Researcher: An isoleucine near the target's C terminus lies against a cluster of heavy-chain side chains in our starting antibody Fv. The target is large ribosomal subunit protein uL23.

Target sequence: MSWDVIKHPHVTEKAMNDMDFQNKLQFAVDDRASKGEVADAVEEQYDVTVEQVNTQNTMDGEKKAVVRLSEDDDAQEVASRIGVF

Starting Fv: VH: QVQLVQSGAEVKKPGSSVKVSCKASGYDFTKYLTSWVRQAPGQGLEYLGIIYPYFDATNYNEKFKGRVTITADKSTSTAYMELSSLRSEDTAVYYCARWDPSKTNDDDDFDVWGQGTMVTVSS VL: DVVMTQSPLSLPVTLGQPASISCRSSQSLKVRDGTSLLYWFQQRPGQSPRRLIYKASNRDSGVPDRFSGSGSGTDFTLKISRVEAEDVGVYYCMQIDQAPRTFGQGTKLEIK

Backbone model:
């Protein structure tokens, strides 16, 4: 892929609460990325199943993705493997 | 051949800084984490921090109070660890190590460690 | 920080006999899927560390089957069923459940 779908994780208090309590990870993603492309990238990179992706454009022009993992996966475990949360 | 090659040993004075390099070869440097760990003479392992070049993102052990900076140069597949305001207790062997964030269960991906870089802090 | 406490810190063993190393964490390392984010490393004299066990009980590729990991939550054990001369070195547990990643103090295994 000539551009990275996922740019970086969000590590705000809200993002950390989503991870701890909602089984969700938040990422800044490429403006061109579809929800399906975000889901595919997360599944491929981290060997998980994605149940849902919600995206929104932020005030600073970034696209934010909130990714909910399946019941068989744990967002905290994924964050620990990624190492930068 | 997957390997990490570190820069050579350094002797530093208290209050100065050191920057250790860790050059990766044989794999896609951007897809793996590079962590930094140190070991004072006769002591155990101590985690310093980690970089994920894919995200250009870091996480540090707060014990060092912002004295450690970890960076990566994707074009040369090289990670760097800089430790500032050096003290005698910073005398240690510094290791870089590859960590696979995507495949902790995968038999094909070994952890890979650099050879270590001795940093001696003395007046 | 999560404190990792190993025991014993020094472990003299007769060649061919079993060895057991304990690691205890100050808080649970267990995640939702029931796995524990606990790792074991070996450092032979004069060498860089090497990972032996990931997620408490899984051997890395190339690690002899005489090494086994067990435990969950806060209490973990590394066992060597029959110690060989090449097993001399220092063994560390490490957790990745909470930042920063932290190591145990190490257990020095020696042949007596």
């Amino acid at each position: 892929m000539s551009w990275d779908v996922i740019k970086h994780p969000h590590v705000t208090e809200k993002a950390m609460n989503d991870m701890d309590f909602q089984n969700k990870l938040q990422f800044a993603v490429d403006d061109r990325a579809s929800k399906g492309e975000v889901a595919d990238a997360v599944e491929e990179q981290y060997d998980v199943t994605v149940e849902q992706v919600n995206t929104q454009n932020t005030m600073d022009g970034e696209k934010k993705a909130v990714v909910r993992l399946s019941e068989d996966d744990d967002a905290q475990e994924v964050a620990s493997r990624i190492g930068v949360f | 051949q997957v390997q990490l090659v570190q820069s050579g040993a350094e002797v530093k004075k208290p209050g100065s800084s050191v920057k250790v390099s860790c050059k990766a070869s044989g794999y896609d440097f951007t897809k793996y984490l590079t962590s930094w760990v140190r070991q004072a003479p006769g002591q155990g392992l101590e985690y310093l921090g980690i970089i994920y070049p894919y995200f250009d993102a870091t996480n540090y052990n707060e014990k060092f109070k912002g004295r450690v900076t970890i960076t990566a140069d994707k074009s040369t597949s090289t990670a760097y660890m800089e430790l500032s305001s050096l003290r005698s207790e910073d005398t240690a062997v510094y290791y870089c190590a590859r960590w696979d964030p995507s495949k902790t269960n995968d038999d094909d991906d070994f952890d890979v460690w650099g050879q270590g870089t001795m940093v001696t802090v003395s007046s | 920080d999560v404190v990792m406490t190993q025991s014993p810190l020094s472990l003299p063993v007769t060649l061919g006999q079993p060895a057991s190393i304990s690691c205890r964490s100050s808080q649970s390392l267990k995640v939702r899927d029931g796995t524990s984010l606990l790792y074991w490393f070996q450092q032979r004299p004069g060498q860089s560390p090497r990972r032996l066990i990931y997620k408490a009980s899984n051997r890395d590729s190339g690690v002899p089957d005489r090494f086994s990991g067990s435990g969950s939550g806060t209490d973990f054990t590394l066992k060597i069923s029959r110690v060989e001369a090449e097993d001399v070195g220092v063994y560390y547990c490490m957790q990745i459940d909470q930042a920063p990643r932290t190591f145990g103090q190490g257990t020095k295994l020696e042949i007596k």

Modeller: All structures and binding effects here are computed, and would need experiments to confirm them. Numbering is sequential along each chain. Antibody residues are labelled heavy or light; other numbered residues are the target's.

Researcher: Heavy Asp28, in CDR-H1, makes no lasting target contact. Does heavy p.Asp28Thr hurt or help binding?

Modeller: It is predicted to help, and joins the parent sequence, our running best. The threonine makes no lasting contact either, but heavy Tyr54 gains a hydrogen bond to the Ile6 backbone, suggesting an indirect effect.

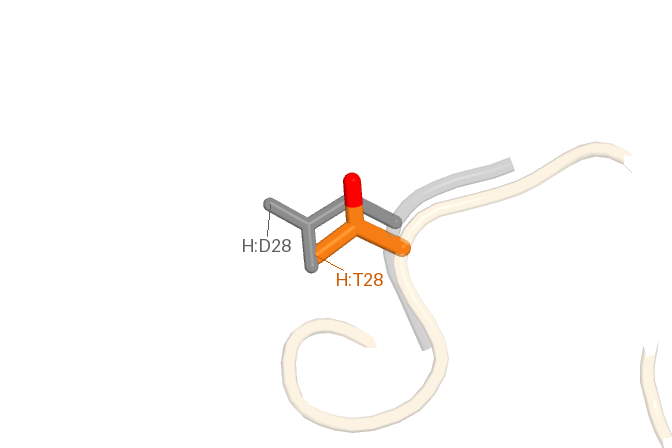
Heavy p.Asp28Thr, old side chain gray and new orange, with no target residue (otherwise blue) close enough to draw. Dashes in these pictures mark polar contacts in a single prediction; only those that persist from model to model count as bonds in the text.

Researcher: In CDR-H2, heavy Phe55 lies against Ile6, Lys7, His8, Pro9 and Ile82, while heavy Thr58 and Asn59 graze Val84. Is binding lost with heavy p.Phe55Leu, p.Thr58Phe and p.Asn59Met?

Modeller: Yes, predicted binding declines sharply. No reliable pose emerges, and the mutations' effects cannot be separated.

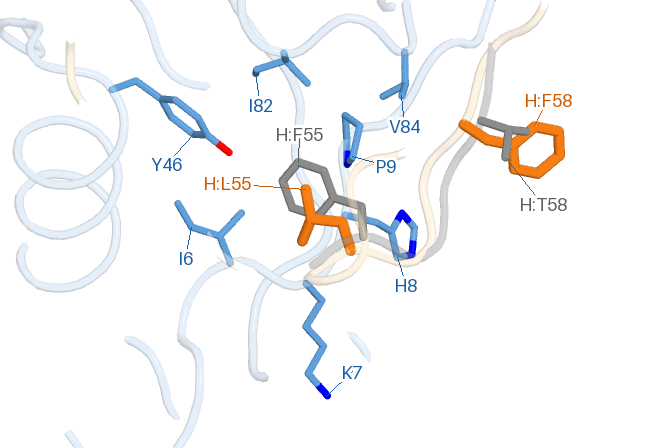
Heavy p.Phe55Leu and p.Thr58Phe overlaid on the parent's pose, near His8, Ile82 and Val84.

Researcher: Heavy Ile50 brushes Gly83 and Val84, heavy Tyr52 hydrogen-bonds to Tyr46 and contacts Ile82, and heavy Ser102's backbone bonds to Arg81. Is binding preserved, improved or reduced following heavy p.Ile50Thr, p.Tyr52Ile and p.Ser102Arg?

Modeller: Greatly reduced in the prediction, with no convincing placement. Losing the tyrosine may contribute, but this trial doesn't isolate it.

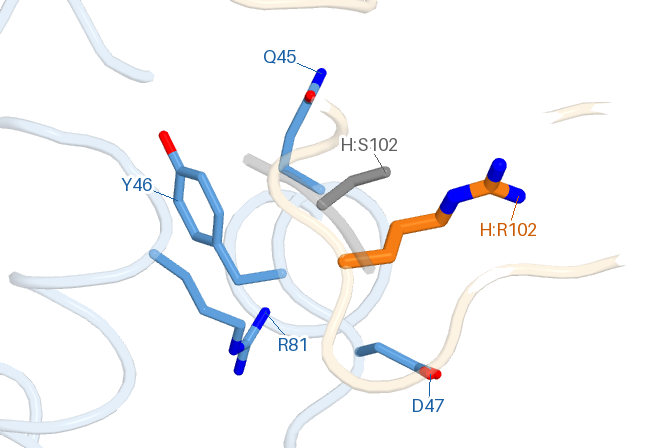
Heavy p.Ser102Arg with Gln45, Tyr46, Asp47 and Arg81.

Researcher: Heavy Thr104, in CDR-H3, rests against Asp47. Does heavy p.Thr104Asp weaken binding?

Modeller: Yes, modelled binding is far weaker. The pose is uncertain, but repulsion from Asp47 is a plausible cause.

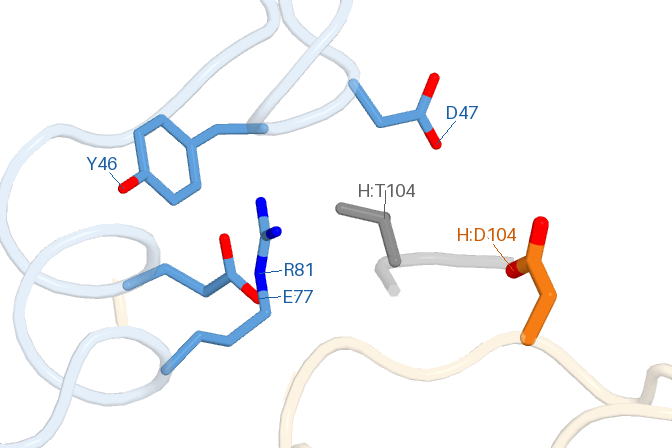
Heavy p.Thr104Asp overlaid on the parent's pose, near Asp47 and Glu77.

Researcher: Light Asp33, in CDR-L1, just reaches Asp72. Does light p.Asp33Thr do anything to binding?

Modeller: Yes, it strengthens predicted binding and is kept. Threonine skims Glu71, Asp72, Asp73 and Asp74. Some packing elsewhere is lost, but removing a negative charge beside this acidic loop probably outweighs that.

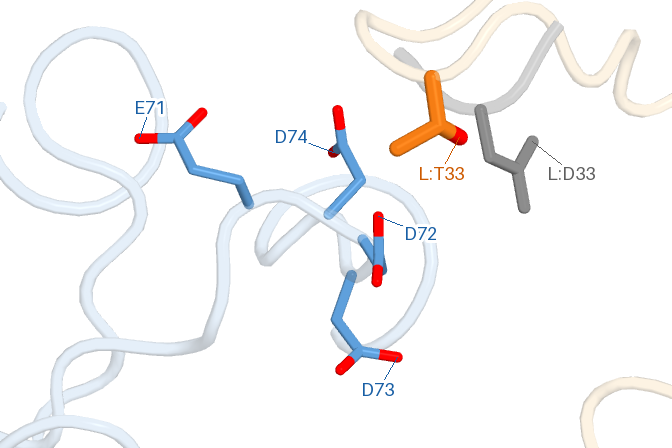
Light p.Asp33Thr beside Glu71 through Asp74.

Researcher: Does heavy p.Phe55Asn, replacing the ring against Ile6 through Pro9 and Ile82, hurt or help?

Modeller: It is predicted to hurt badly. Asparagine contacts only His8, with a hydrogen bond, and heavy Tyr52 leaves Tyr46 and Ile82 for Lys7 through Pro9. A small polar group apparently cannot cover this largely nonpolar patch.

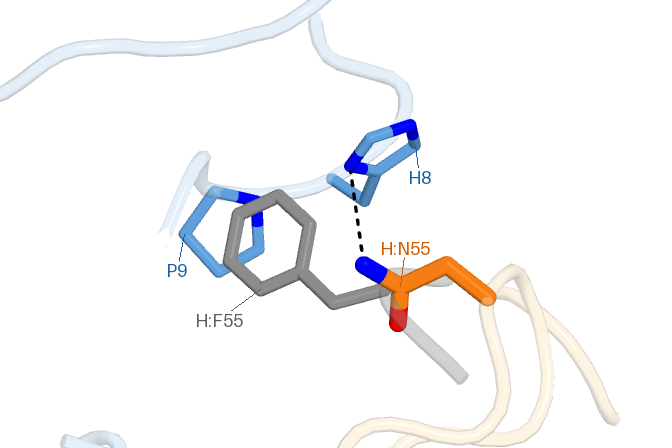
Heavy p.Phe55Asn near His8 and Pro9, with the parent overlaid on the new pose.

Researcher: Light Leu37, in CDR-L1, leans on Glu77. Is binding lost with light p.Leu37Met?

Modeller: No, predicted binding is preserved, and the parent sequence stays. Methionine keeps that contact, probably because it offers similar nonpolar bulk.

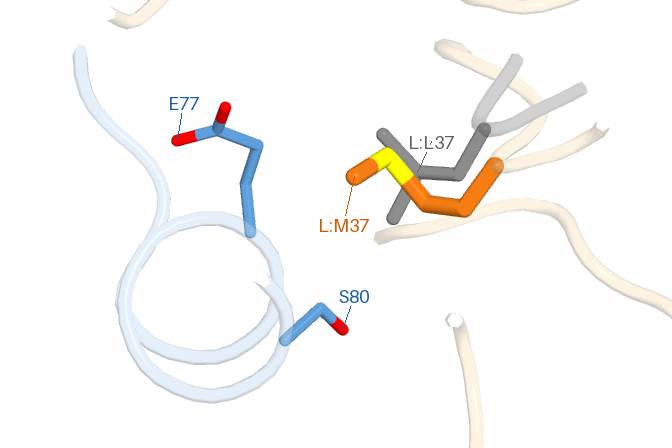
Light p.Leu37Met with Glu77 and Ser80.

Researcher: Heavy Ser102 grazes Gln45 through Asp47 and Arg81, light Arg32 forms salt bridges with Glu71 and Asp74, and light Ile96 contacts Ser80. Is binding preserved, improved or reduced following heavy p.Ser102Phe with light p.Arg32Gly and p.Ile96Thr?

Modeller: Computed binding is much reduced, without a dependable pose. Losing arginine's charge pairing could matter, though any of these mutations might be responsible.

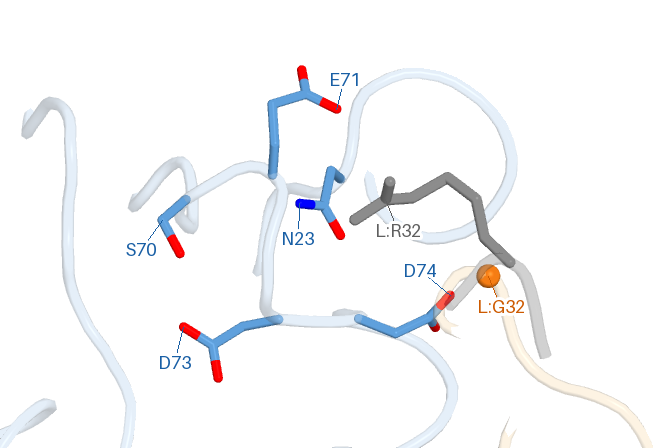
Light p.Arg32Gly overlaid on the parent's pose, near Glu71, Asp73 and Asp74.

Researcher: Heavy Trp99, in CDR-H3, lightly touches Arg81. Does heavy p.Trp99Tyr weaken binding?

Modeller: Yes, in the prediction. Tyrosine actually packs against Arg81, so the contacts don't explain the decline.

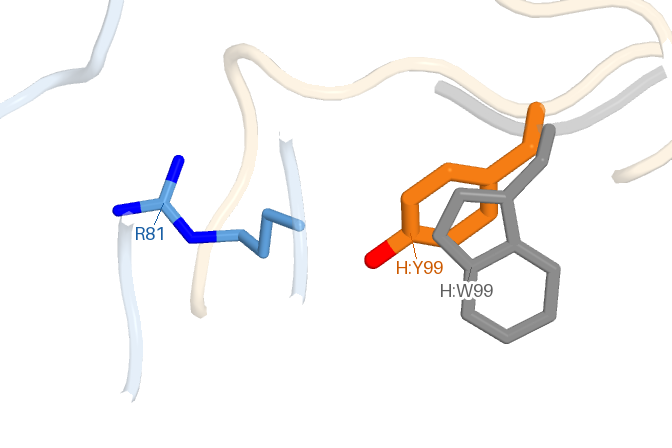
Heavy p.Trp99Tyr beside Arg81.

Researcher: Light Arg101, in CDR-L3, hydrogen-bonds to the Ser80 backbone. Does light p.Arg101Trp affect binding at all?

Modeller: Yes, it weakens modelled binding. Tryptophan only brushes Ser80 and Gly83, light Asp97 loses its bond to Ser80, and light Arg32 releases Glu71. The rigid ring probably cannot reproduce arginine's reach as a hydrogen-bond donor.

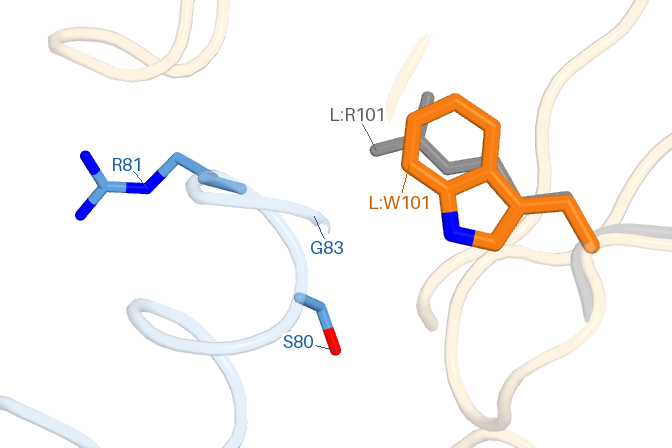
Light p.Arg101Trp with Ser80, Arg81 and Gly83.

Researcher: Light Gln98, also in CDR-L3, skims Gln76. Does light p.Gln98Asn hurt or help?

Modeller: Neither, by the prediction, so it isn't kept. The shorter amide has no stable target contact, suggesting that touch contributes little.

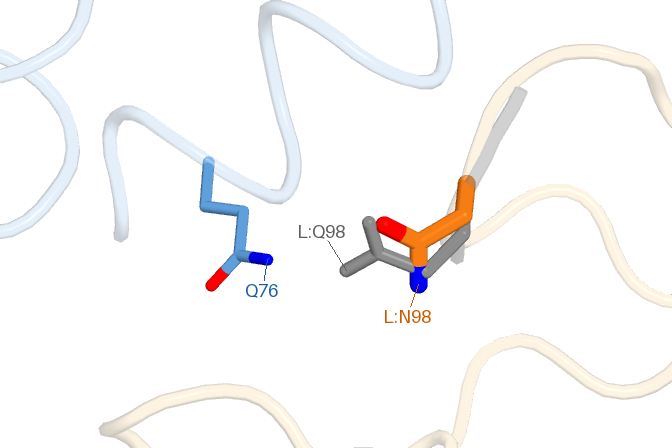
Light p.Gln98Asn with Gln76.

Researcher: Heavy Leu33 and Phe55 both meet Ile82, and light Leu37 meets Glu77. Is binding lost with heavy p.Leu33Ile and p.Phe55Val plus light p.Leu37His?

Modeller: Yes, predicted binding falls steeply, leaving no trustworthy pose. That fits the other replacements of heavy Phe55, although the accompanying mutations may contribute.

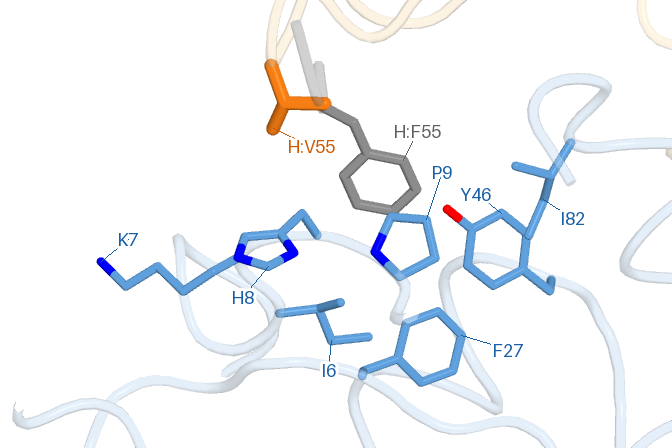
Heavy p.Phe55Val overlaid on the parent's pose, near Ile6 through Pro9 and Ile82.

Researcher: Heavy Ser102 sits at the fringe of Asp47 and Arg81. Is binding preserved, improved or reduced following heavy p.Ser102Asp?

Modeller: Reduced, as modelled. The new carboxylate lies close to Asp47, and the like charges probably repel.

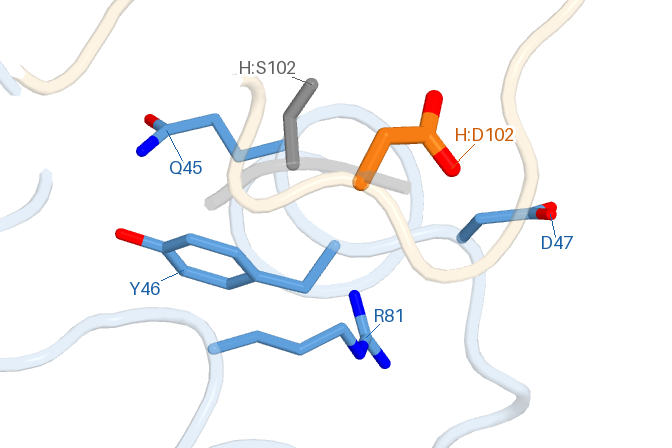
Heavy p.Ser102Asp with Gln45, Tyr46, Asp47 and Arg81.

Researcher: Heavy Thr58 grazes Val84, heavy Asn59 grazes Gly83 through Phe85, and light Asp97's backbone bonds to Ser80. Do heavy p.Thr58Phe and p.Asn59Tyr with light p.Asp97Glu weaken binding?

Modeller: Yes, they are expected to. Those contacts all persist, leaving the cause unclear.

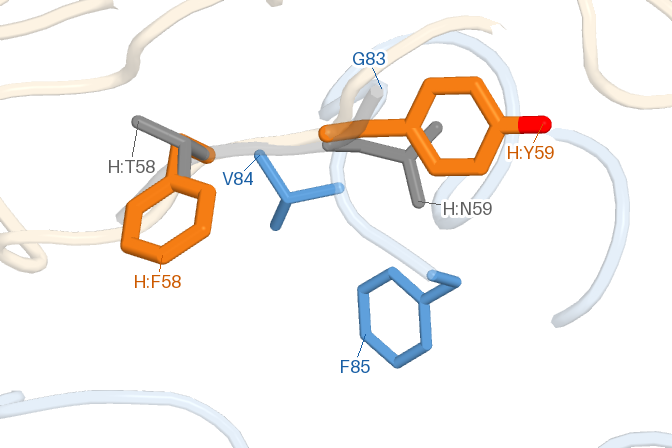
Heavy p.Thr58Phe and p.Asn59Tyr with Gly83, Val84 and Phe85.

Researcher: Heavy Leu33, in CDR-H1, rests against Ile82. Does heavy p.Leu33Glu do anything to binding?

Modeller: Yes, it weakens computed binding. Glutamate scarcely reaches Arg81 and Ile82, heavy Phe55 loses Ile82, and heavy Tyr52 loses its bond to Tyr46. A charge probably disrupts this hydrophobic cluster.

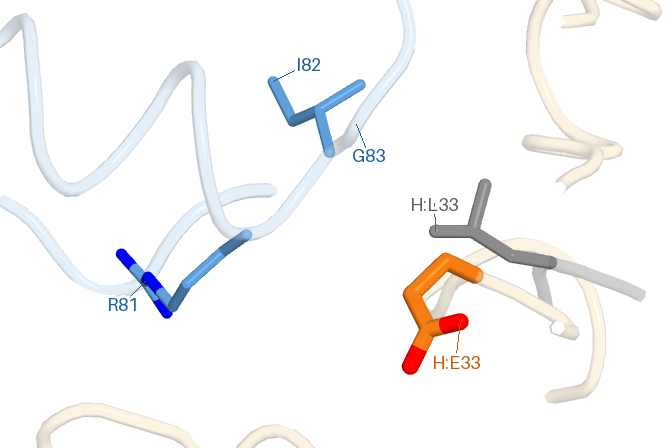
Heavy p.Leu33Glu with Arg81, Ile82 and Gly83.

Researcher: In the current parent sequence, heavy Thr104 only brushes Tyr46, Asp47, Glu77 and Arg81. Does heavy p.Thr104Lys hurt or help?

Modeller: It helps predicted binding and is carried forward. Lysine lies against Asp47, hydrogen-bonds to it through its own backbone, and forms a salt bridge with Asp73. A long, positive side chain seems to suit these acids, even though light Arg32 loses its Glu71 salt bridge and light Asp97 its Ser80 bond.

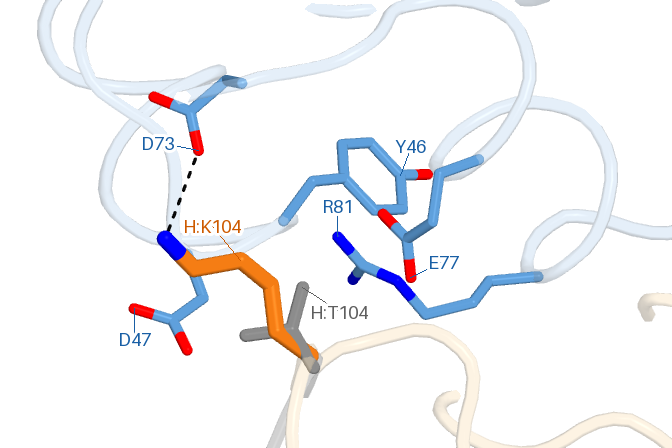
Heavy p.Thr104Lys with Asp47, Asp73 and Glu77.

Researcher: Heavy Tyr54 contacts Asp4 and hydrogen-bonds to Gln45 and the Ile6 backbone. Heavy Asn59 now meets Val84, while light Asp97 has no stable contact. Is binding lost with heavy p.Tyr54Phe and p.Asn59Gln plus light p.Asp97Phe?

Modeller: No, predicted binding improves, and all three are kept. Heavy Phe54 packs against Asp4 and Gln45 without those hydrogen bonds, and heavy Gln59 retains Val84. Light Phe97 lies against Gln76, its backbone bonding to Gln76 and Ser80. That added contact may help, but no mutation can be credited alone.

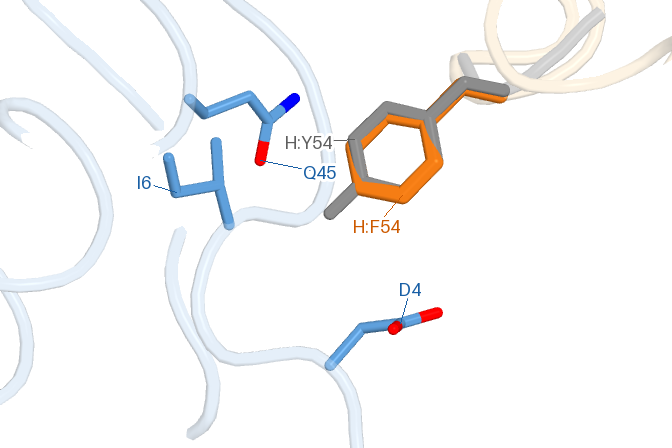
Heavy p.Tyr54Phe with Asp4, Ile6 and Gln45.

Researcher: Which design ranks highest overall?

Modeller: The one combining heavy p.Asp28Thr, p.Tyr54Phe, p.Asn59Gln and p.Thr104Lys with light p.Asp33Thr and p.Asp97Phe. It is predicted to bind far better than the start, with a confidently modelled interface.

Its sequence: VH: QVQLVQSGAEVKKPGSSVKVSCKASGYTFTKYLTSWVRQAPGQGLEYLGIIYPFFDATQYNEKFKGRVTITADKSTSTAYMELSSLRSEDTAVYYCARWDPSKKNDDDDFDVWGQGTMVTVSS VL: DVVMTQSPLSLPVTLGQPASISCRSSQSLKVRTGTSLLYWFQQRPGQSPRRLIYKASNRDSGVPDRFSGSGSGTDFTLKISRVEAEDVGVYYCMQIFQAPRTFGQGTKLEIK

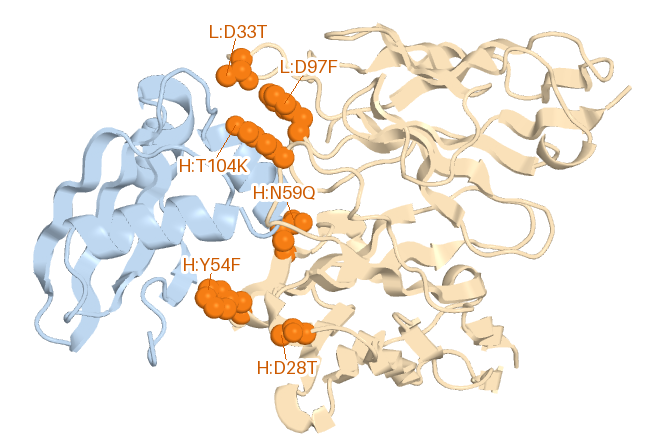
The whole final complex, target pale blue and binder pale orange, with side chains that differ from the start as orange spheres.

Researcher: What does this target want from a binder?

Modeller: The predictions favor a hydrophobic cluster around Ile82: aliphatic heavy Leu33, aromatic heavy Phe55 covering Ile6 through Pro9, and heavy Tyr52 bonding to Tyr46. Facing the acidic surface at Asp47 and Glu71 through Asp74, they favor long, positive side chains, heavy Lys104 and light Arg32, alongside neutral light Thr33. Along the helix, they favor light Arg101 bonding to Ser80, heavy Trp99 beside Arg81, and leucine or methionine at light position 37 against Glu77. Light Phe97 against Gln76 is supported only in combination.

They disfavor acids at heavy positions 33, 102 and 104 or light position 33, tryptophan in place of light Arg101, and giving up the ring of heavy Phe55.